Minibinder variants against a DUF4398 domain-containing protein

The target was a DUF4398 domain-containing protein from Nannocystis.

Target sequence: MPRLSLGLWLVLVFACGESPREVYTQGMKAEGEAERGPCKLVFDPQIGQNVISGDQIQSCLKGQEEALALYDKASALGLKDLDFERTRERARERAKRLQGMLTTLRELEQPEYPGGKAP

Starting binder: QSLEELEEFAEKVVRRQVKKAEPKHPEEIFEEAVEQAIEYVRLLEEQGKATPAAVRRVAVQTFLNNFANED

Predicted structure:
Amino acid sequence: MPRLSLGLWLVLVFACGESPREVYTQGMKAEGEAERGPCKLVFDPQIGQNVISGDQIQSCLKGQEEALALYDKASALGLKDLDFERTRERARERAKRLQGMLTTLRELEQPEYPGGKAP
Amino acid sequence: QSLEELEEFAEKVVRRQVKKAEPKHPEEIFEEAVEQAIEYVRLLEEQGKATPAAVRRVAVQTFLNNFANED
């Protein structure tokens, strides 16, 4: 029976997950979908520039955070390759930048003007 | 608020955004965003719509447009 305990260990490990490389690939797909979807800017010809809203940036940030969570999971599973580490670091920096942009846009939407105080 | 004061305020808003965002090319983004923001401030003034709130909105949007295009 001691040899079956090794087999039981292998079953528990495989029942829990995907390979680190598969998880990394899922992160790249999520990041690419965000870049082509909610992170894609919408030009407003009336203004002559993109209108960037808090709702758009919040949706973009959500997609970026999903990608980052998958990269963090791949790292926790043992992925250490240099290209992965650079991708993960860039994803973390991008998420931080998107959070800062969202904070700025939310502050603009708050009524802090004279006479604009909320009841 | 004089036009000059509103233009100076727009520049200050852009400068604060550049410092917060730490873009790859801070001097280039600052110069381009300030120039574009000042153009919008002058248009708002011509339309009688140049308030500090409107100027702040335009300056932030102009900065974000330049920042988003950096990559």

All structures and outcomes were computed rather than measured, with each mutation's effect inferred from a model's assessment of the predicted complex.

Mutant 1. V60E replaced a valine in the binder's third helix that rested against target L108. The mutant was far less likely to bind than the starting design, by the model. No reliable bound arrangement emerged, probably because a carboxylate pressed against leucine gives up water without gaining a polar partner.

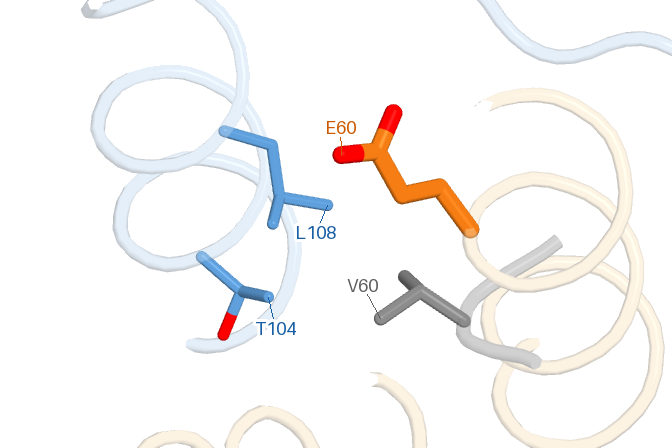
V60E near target T104 and L108, with the old side chain in gray, the new one in orange and target residues in blue. Here and below, any dashes link polar atoms that lie close in one sampled model; the discussion ignores those that don't recur across predictions.

Mutant 2. F67V shortened a helix 3 side chain that lay against target R97 and M101. The mutation was predicted to impair binding. Valine made no lasting contact with the target, which suggested that hydrophobic character was not enough here without the reach of a ring.

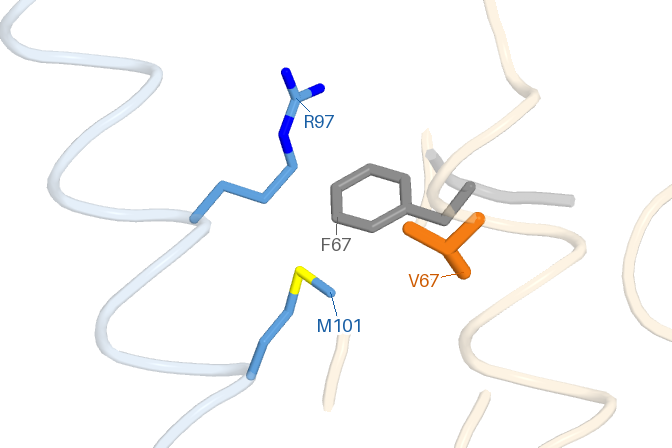
F67V, shown with target R97 and M101.

Mutant 3. F67W+A68K enlarged that same ring beside target R97 and M101 and replaced the next residue, an alanine that grazed target L41 and I52. The result was a large predicted loss. The model could not place the binder with confidence. A long, charged lysine may have suited those aliphatic neighbors poorly, but this mutant alone could not separate the two mutations.

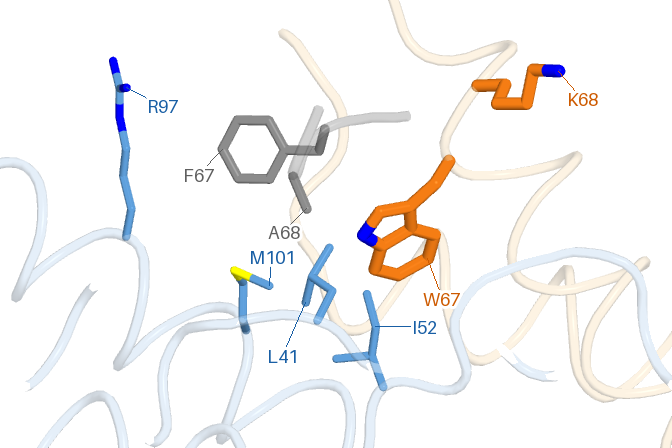
F67W+A68K laid onto the earlier design's pose, with target L41, I52, R97 and M101.

Mutant 4. L64R put arginine in place of a helix 3 leucine that nestled against target M101 and L105. It was predicted to weaken binding severely. No dependable complex was found, as might be expected when a charged group is forced into a nonpolar contact.

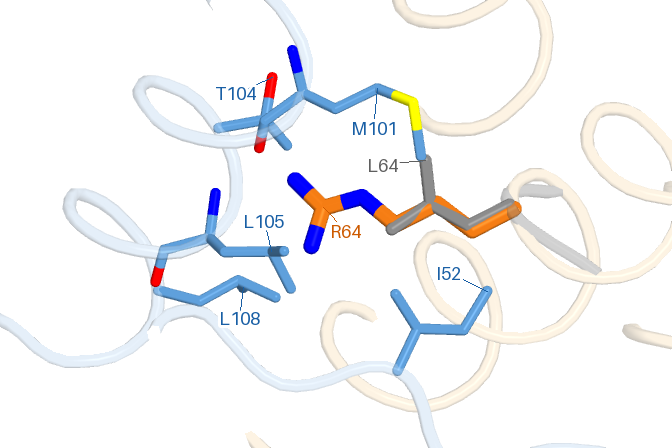
L64R laid onto the earlier design's pose, with target I52, M101, T104, L105 and L108.

Mutant 5. R56S removed a helix 3 arginine that only brushed target L108. By the model, binding became far less likely. The binder's position was left uncertain, and the arginine's slight contact did not explain so large an effect.

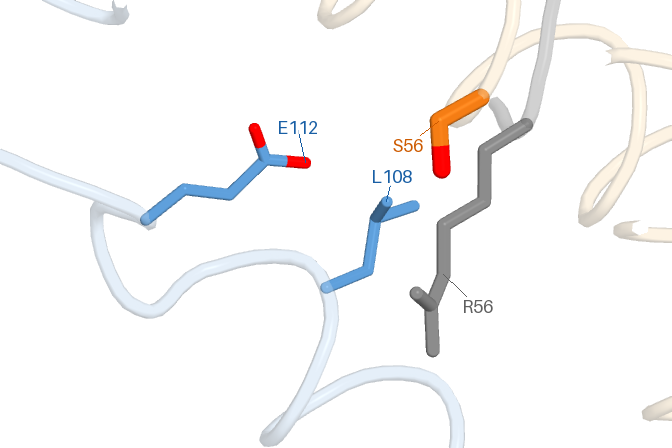
R56S, shown with target L108 and E112.

Mutant 6. Q61L altered a helix 3 glutamine that leaned on target I52 and hydrogen-bonded to its backbone. A large predicted loss followed, and the starting sequence remained the working design. The mutant had no well-defined binding mode. Leucine offered similar bulk but no side-chain amide, so the backbone hydrogen bond was probably what mattered.

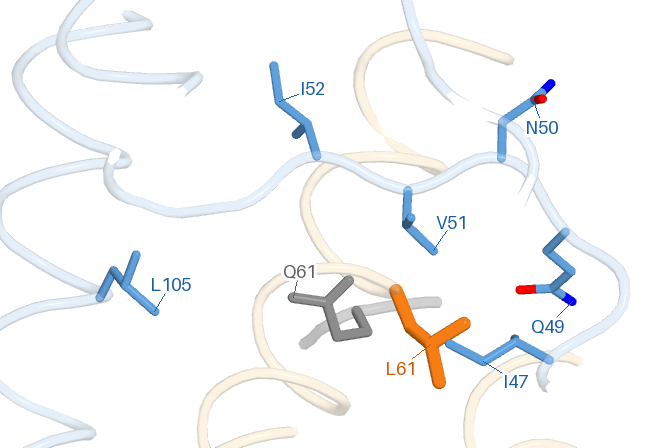
Q61L among target I47, Q49, N50, V51, I52 and L105.

Mutant 7. F9Y added a hydroxyl to a helix 1 phenylalanine that had no consistent contact with the target. It was predicted to improve binding, and the mutant became the working design. Y9 hydrogen-bonded to target E112 and lay against target P119. Elsewhere, binder R16 gained a salt bridge to target E112, binder R56 settled against the same glutamate, and binder Y40 met target I47. The hydroxyl plausibly helped hold the target's C-terminal loop within reach of the arginines.

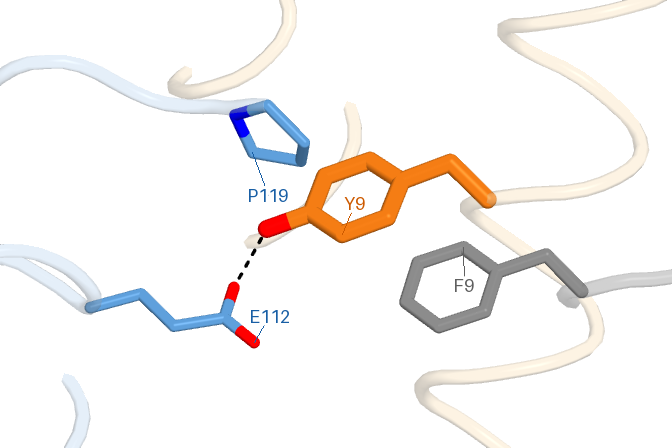
F9Y, shown with target E112 and P119.

Mutant 8. R56N+L64N introduced two asparagines into helix 3. In the working design, R56 hydrogen-bonded to the backbone of target E107 and Q110 and lay along target L108 and E112, while L64 covered target M101 and L105. The pair was predicted to impair binding greatly, and no trustworthy complex resulted. Asparagine was probably too short for the first role and too polar for the second, though the share of each was unknown.

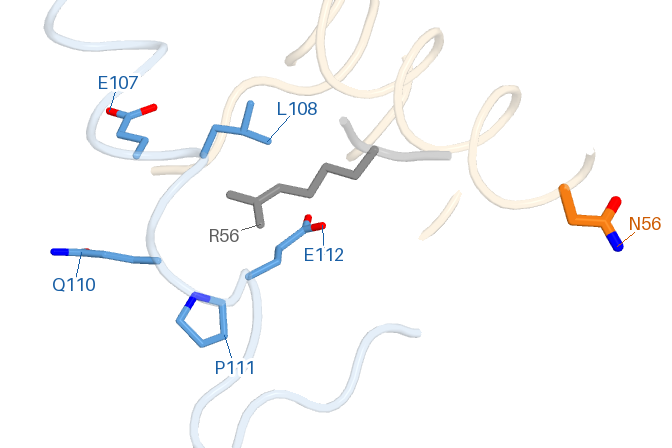
R56N laid onto the earlier design's pose, with target E107, L108, Q110, P111 and E112.

Mutant 9. N65A trimmed a helix 3 asparagine that sat against target Q49 and N50 and hydrogen-bonded to the latter's side chain and backbone. The predicted loss was large. Alanine only skimmed target N50 and I52, and a new contact between binder A68 and target L41 did not compensate. The amide's hydrogen bonds appeared to be an important attachment to this target loop.

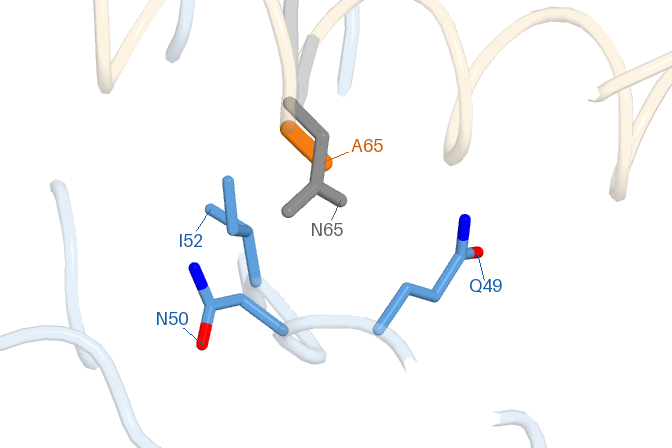
N65A beside target Q49, N50 and I52.

Mutant 10. K24M+L64F changed a binder loop lysine that formed a salt bridge with target E93, along with the leucine facing target M101 and L105. The model rated this mutant much less likely to bind and could not settle on a placement. Methionine could not keep the ion pair, and a rigid ring may have fitted badly in the leucine's space. Either or both could have been responsible.

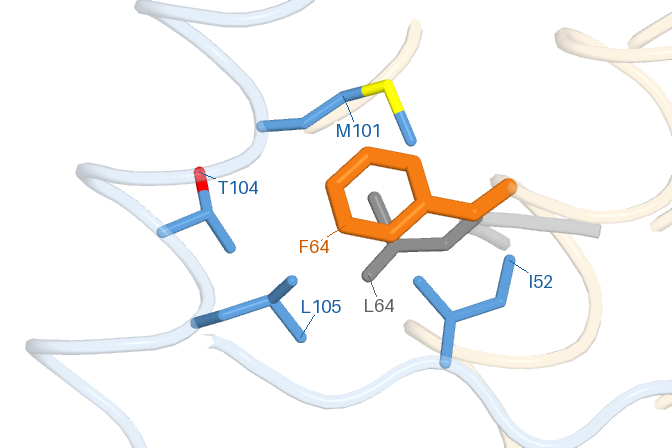
L64F, shown with target I52, M101, T104 and L105.

Mutant 11. K12R+Q17E altered helix 1, where K12 had no stable target contact and Q17 hydrogen-bonded to target T104. The pair brought a predicted gain and was carried forward. R12 lightly touched target P119. E17 kept the hydrogen bond and also rested against target T104, although its charge lay close to the like charge of target E107. A closer fit to the threonine may have outweighed that repulsion, but neither mutation was tested alone.

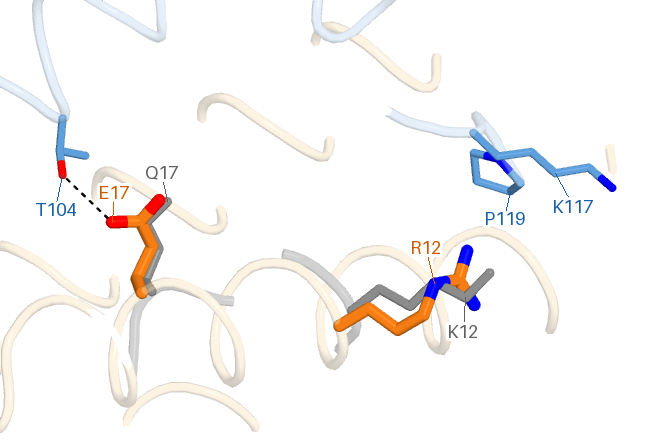
K12R+Q17E, shown with target T104, K117 and P119.

Mutant 12. F67W, now on its own, enlarged the ring that contacted target R97 and M101. It was predicted to strengthen binding and joined the working design. Tryptophan retained those partners and extended onto target G100, where the absence of a side chain likely left room for a broad ring. This fitted the predicted loss with the smaller valine. It also pointed to A68K as the likelier problem in mutant 3, although the surrounding sequence had since changed.

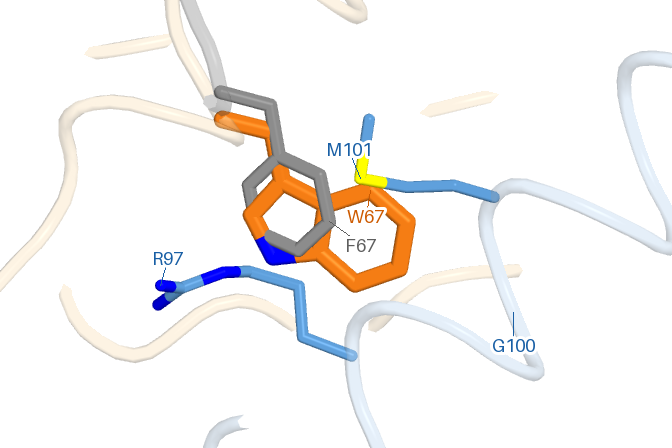
F67W beside target R97, G100 and M101.

Mutant 13. R16K+Y40Q replaced the helix 1 arginine paired with target E112 and a helix 2 tyrosine, which hydrogen-bonded to the backbone of target I47 and G48 and lay over target I47 and Q49. Predicted binding was about the same, and the pair was not kept. K16 only grazed target E112, and Q40 retained just the bond to target I47. Binder Y9 lost its packing against target E112, while binder L64 gained contact with target T104. The lost interactions seemed dispensable, or were offset by the new one.

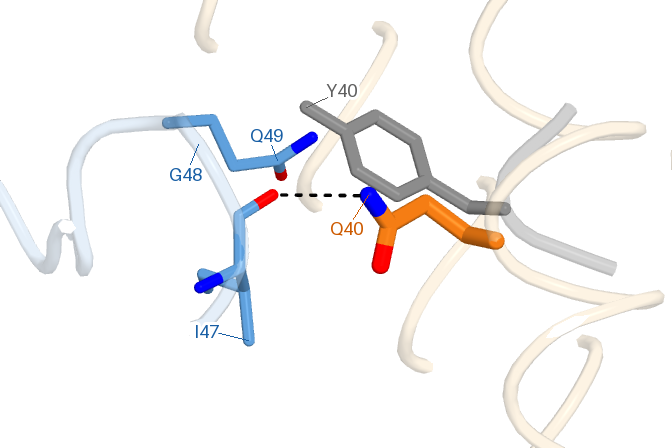
Y40Q, shown with target I47, G48 and Q49.

Mutant 14. T62A+W67F shortened a helix 3 threonine at the edge of target Q49 and restored phenylalanine where tryptophan had spanned target R97, G100 and M101. The mutant was less likely to bind, by the model. A62 still brushed target Q49, whereas F67 kept target R97 and M101 but missed G100. The smaller ring was the probable cause, since it reversed mutant 12.

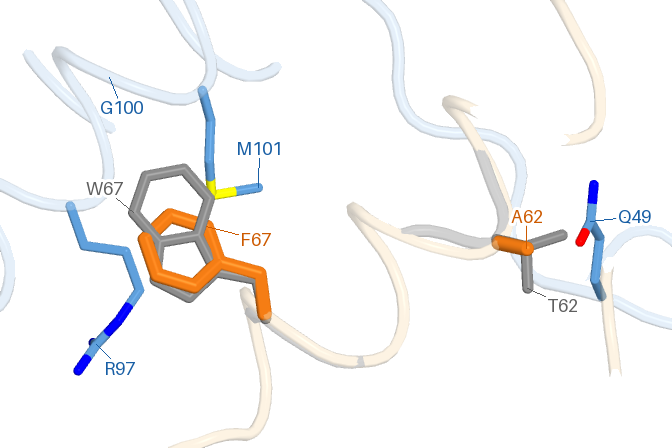
T62A+W67F, shown with target Q49, R97, G100 and M101.

Mutant 15. T62A+E70D combined the same truncation near target Q49 with the shortening of a binder loop glutamate, whose backbone hydrogen-bonded to target R97. Predicted binding was essentially unchanged, and the working design stood. A62 remained in marginal contact with target Q49, and D70 only just reached target R97. Neither the threonine nor that hydrogen bond appeared essential.

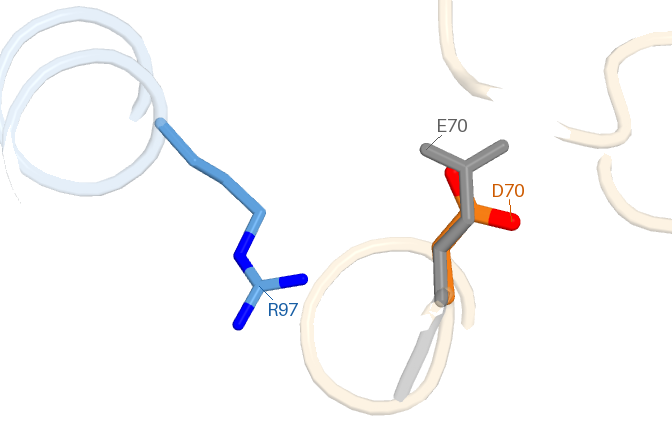
E70D, shown with target R97.

Mutant 16. P52F+R56A changed two helix 3 residues. Binder P52 had rested on target P119, while R56 had bonded to the backbone of target E107 and Q110, lain along target L108 and formed a salt bridge with target E112. The pair was predicted to weaken binding sharply. The binder shifted, neither new residue held a contact, and binder Y9 and R16 both lost their interactions with target E112. Removing the arginine was a plausible cause, given mutant 5, though P52F may have contributed.

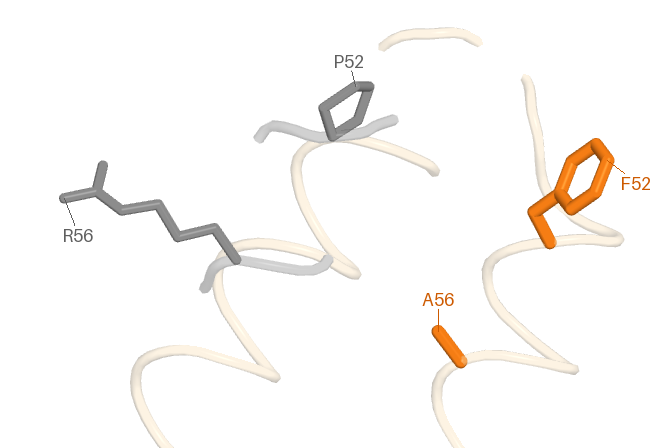
P52F+R56A with the old binder laid onto the new pose and no target residue close enough to be drawn.

Mutant 17. E70D alone shortened the loop residue whose backbone bonded to target R97. It made no appreciable difference to predicted binding and was not adopted. D70 kept the hydrogen bond, consistent with a main-chain contact that depended little on side-chain length. Comparison with mutant 15 suggested that T62A was also roughly neutral.

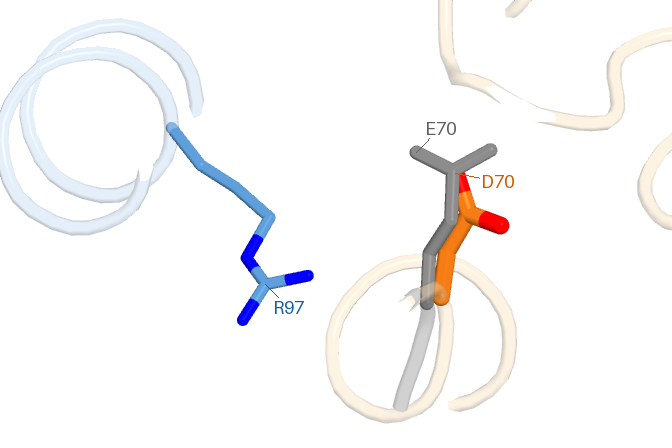
E70D beside target R97.

The best design overall was mutant 12, which carried F9Y+K12R+Q17E+F67W. Its interface was modelled with confidence, and it was predicted to be far more likely to bind than the starting design.

Final binder: QSLEELEEYAERVVRREVKKAEPKHPEEIFEEAVEQAIEYVRLLEEQGKATPAAVRRVAVQTFLNNWANED

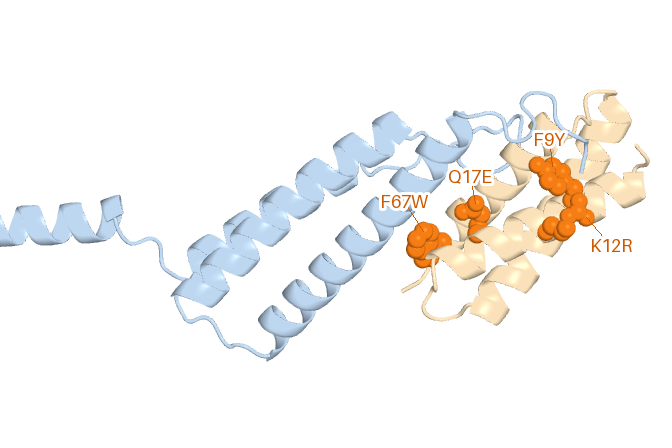
The whole final complex, with the target in pale blue, the binder in pale orange and side chains that differ from the start as orange spheres.

The predictions favored an interface carried mainly by binder helix 3. Aliphatic V60 and L64 suited the nonpolar face formed by target M101, L105 and L108, and a broad aromatic at position 67, with tryptophan the best tried, covered target R97, G100 and M101. Polar residues flanked this core. The amides of binder Q61 and N65 bonded to the target loop at I52 and N50, and the long arginine at binder position 56 reached the backbone of target E107 and Q110 and the carboxylate of target E112.

On binder helix 1, the predictions favored tyrosine at position 9, facing target E112 and P119, and the combination of R12 and E17. Binder positions 16, 40, 62 and 70 tolerated the substitutions tried, while the salt bridge from binder K24 to target E93 was never tested separately. By the model, the changes to avoid in the binder were charge at 60 or 64, loss of the amide at 61 or 65, and a short side chain at 56 or 67. Lysine at 68, phenylalanine at 52, and asparagine or phenylalanine at 64 were also suspect, though each appeared only alongside another mutation.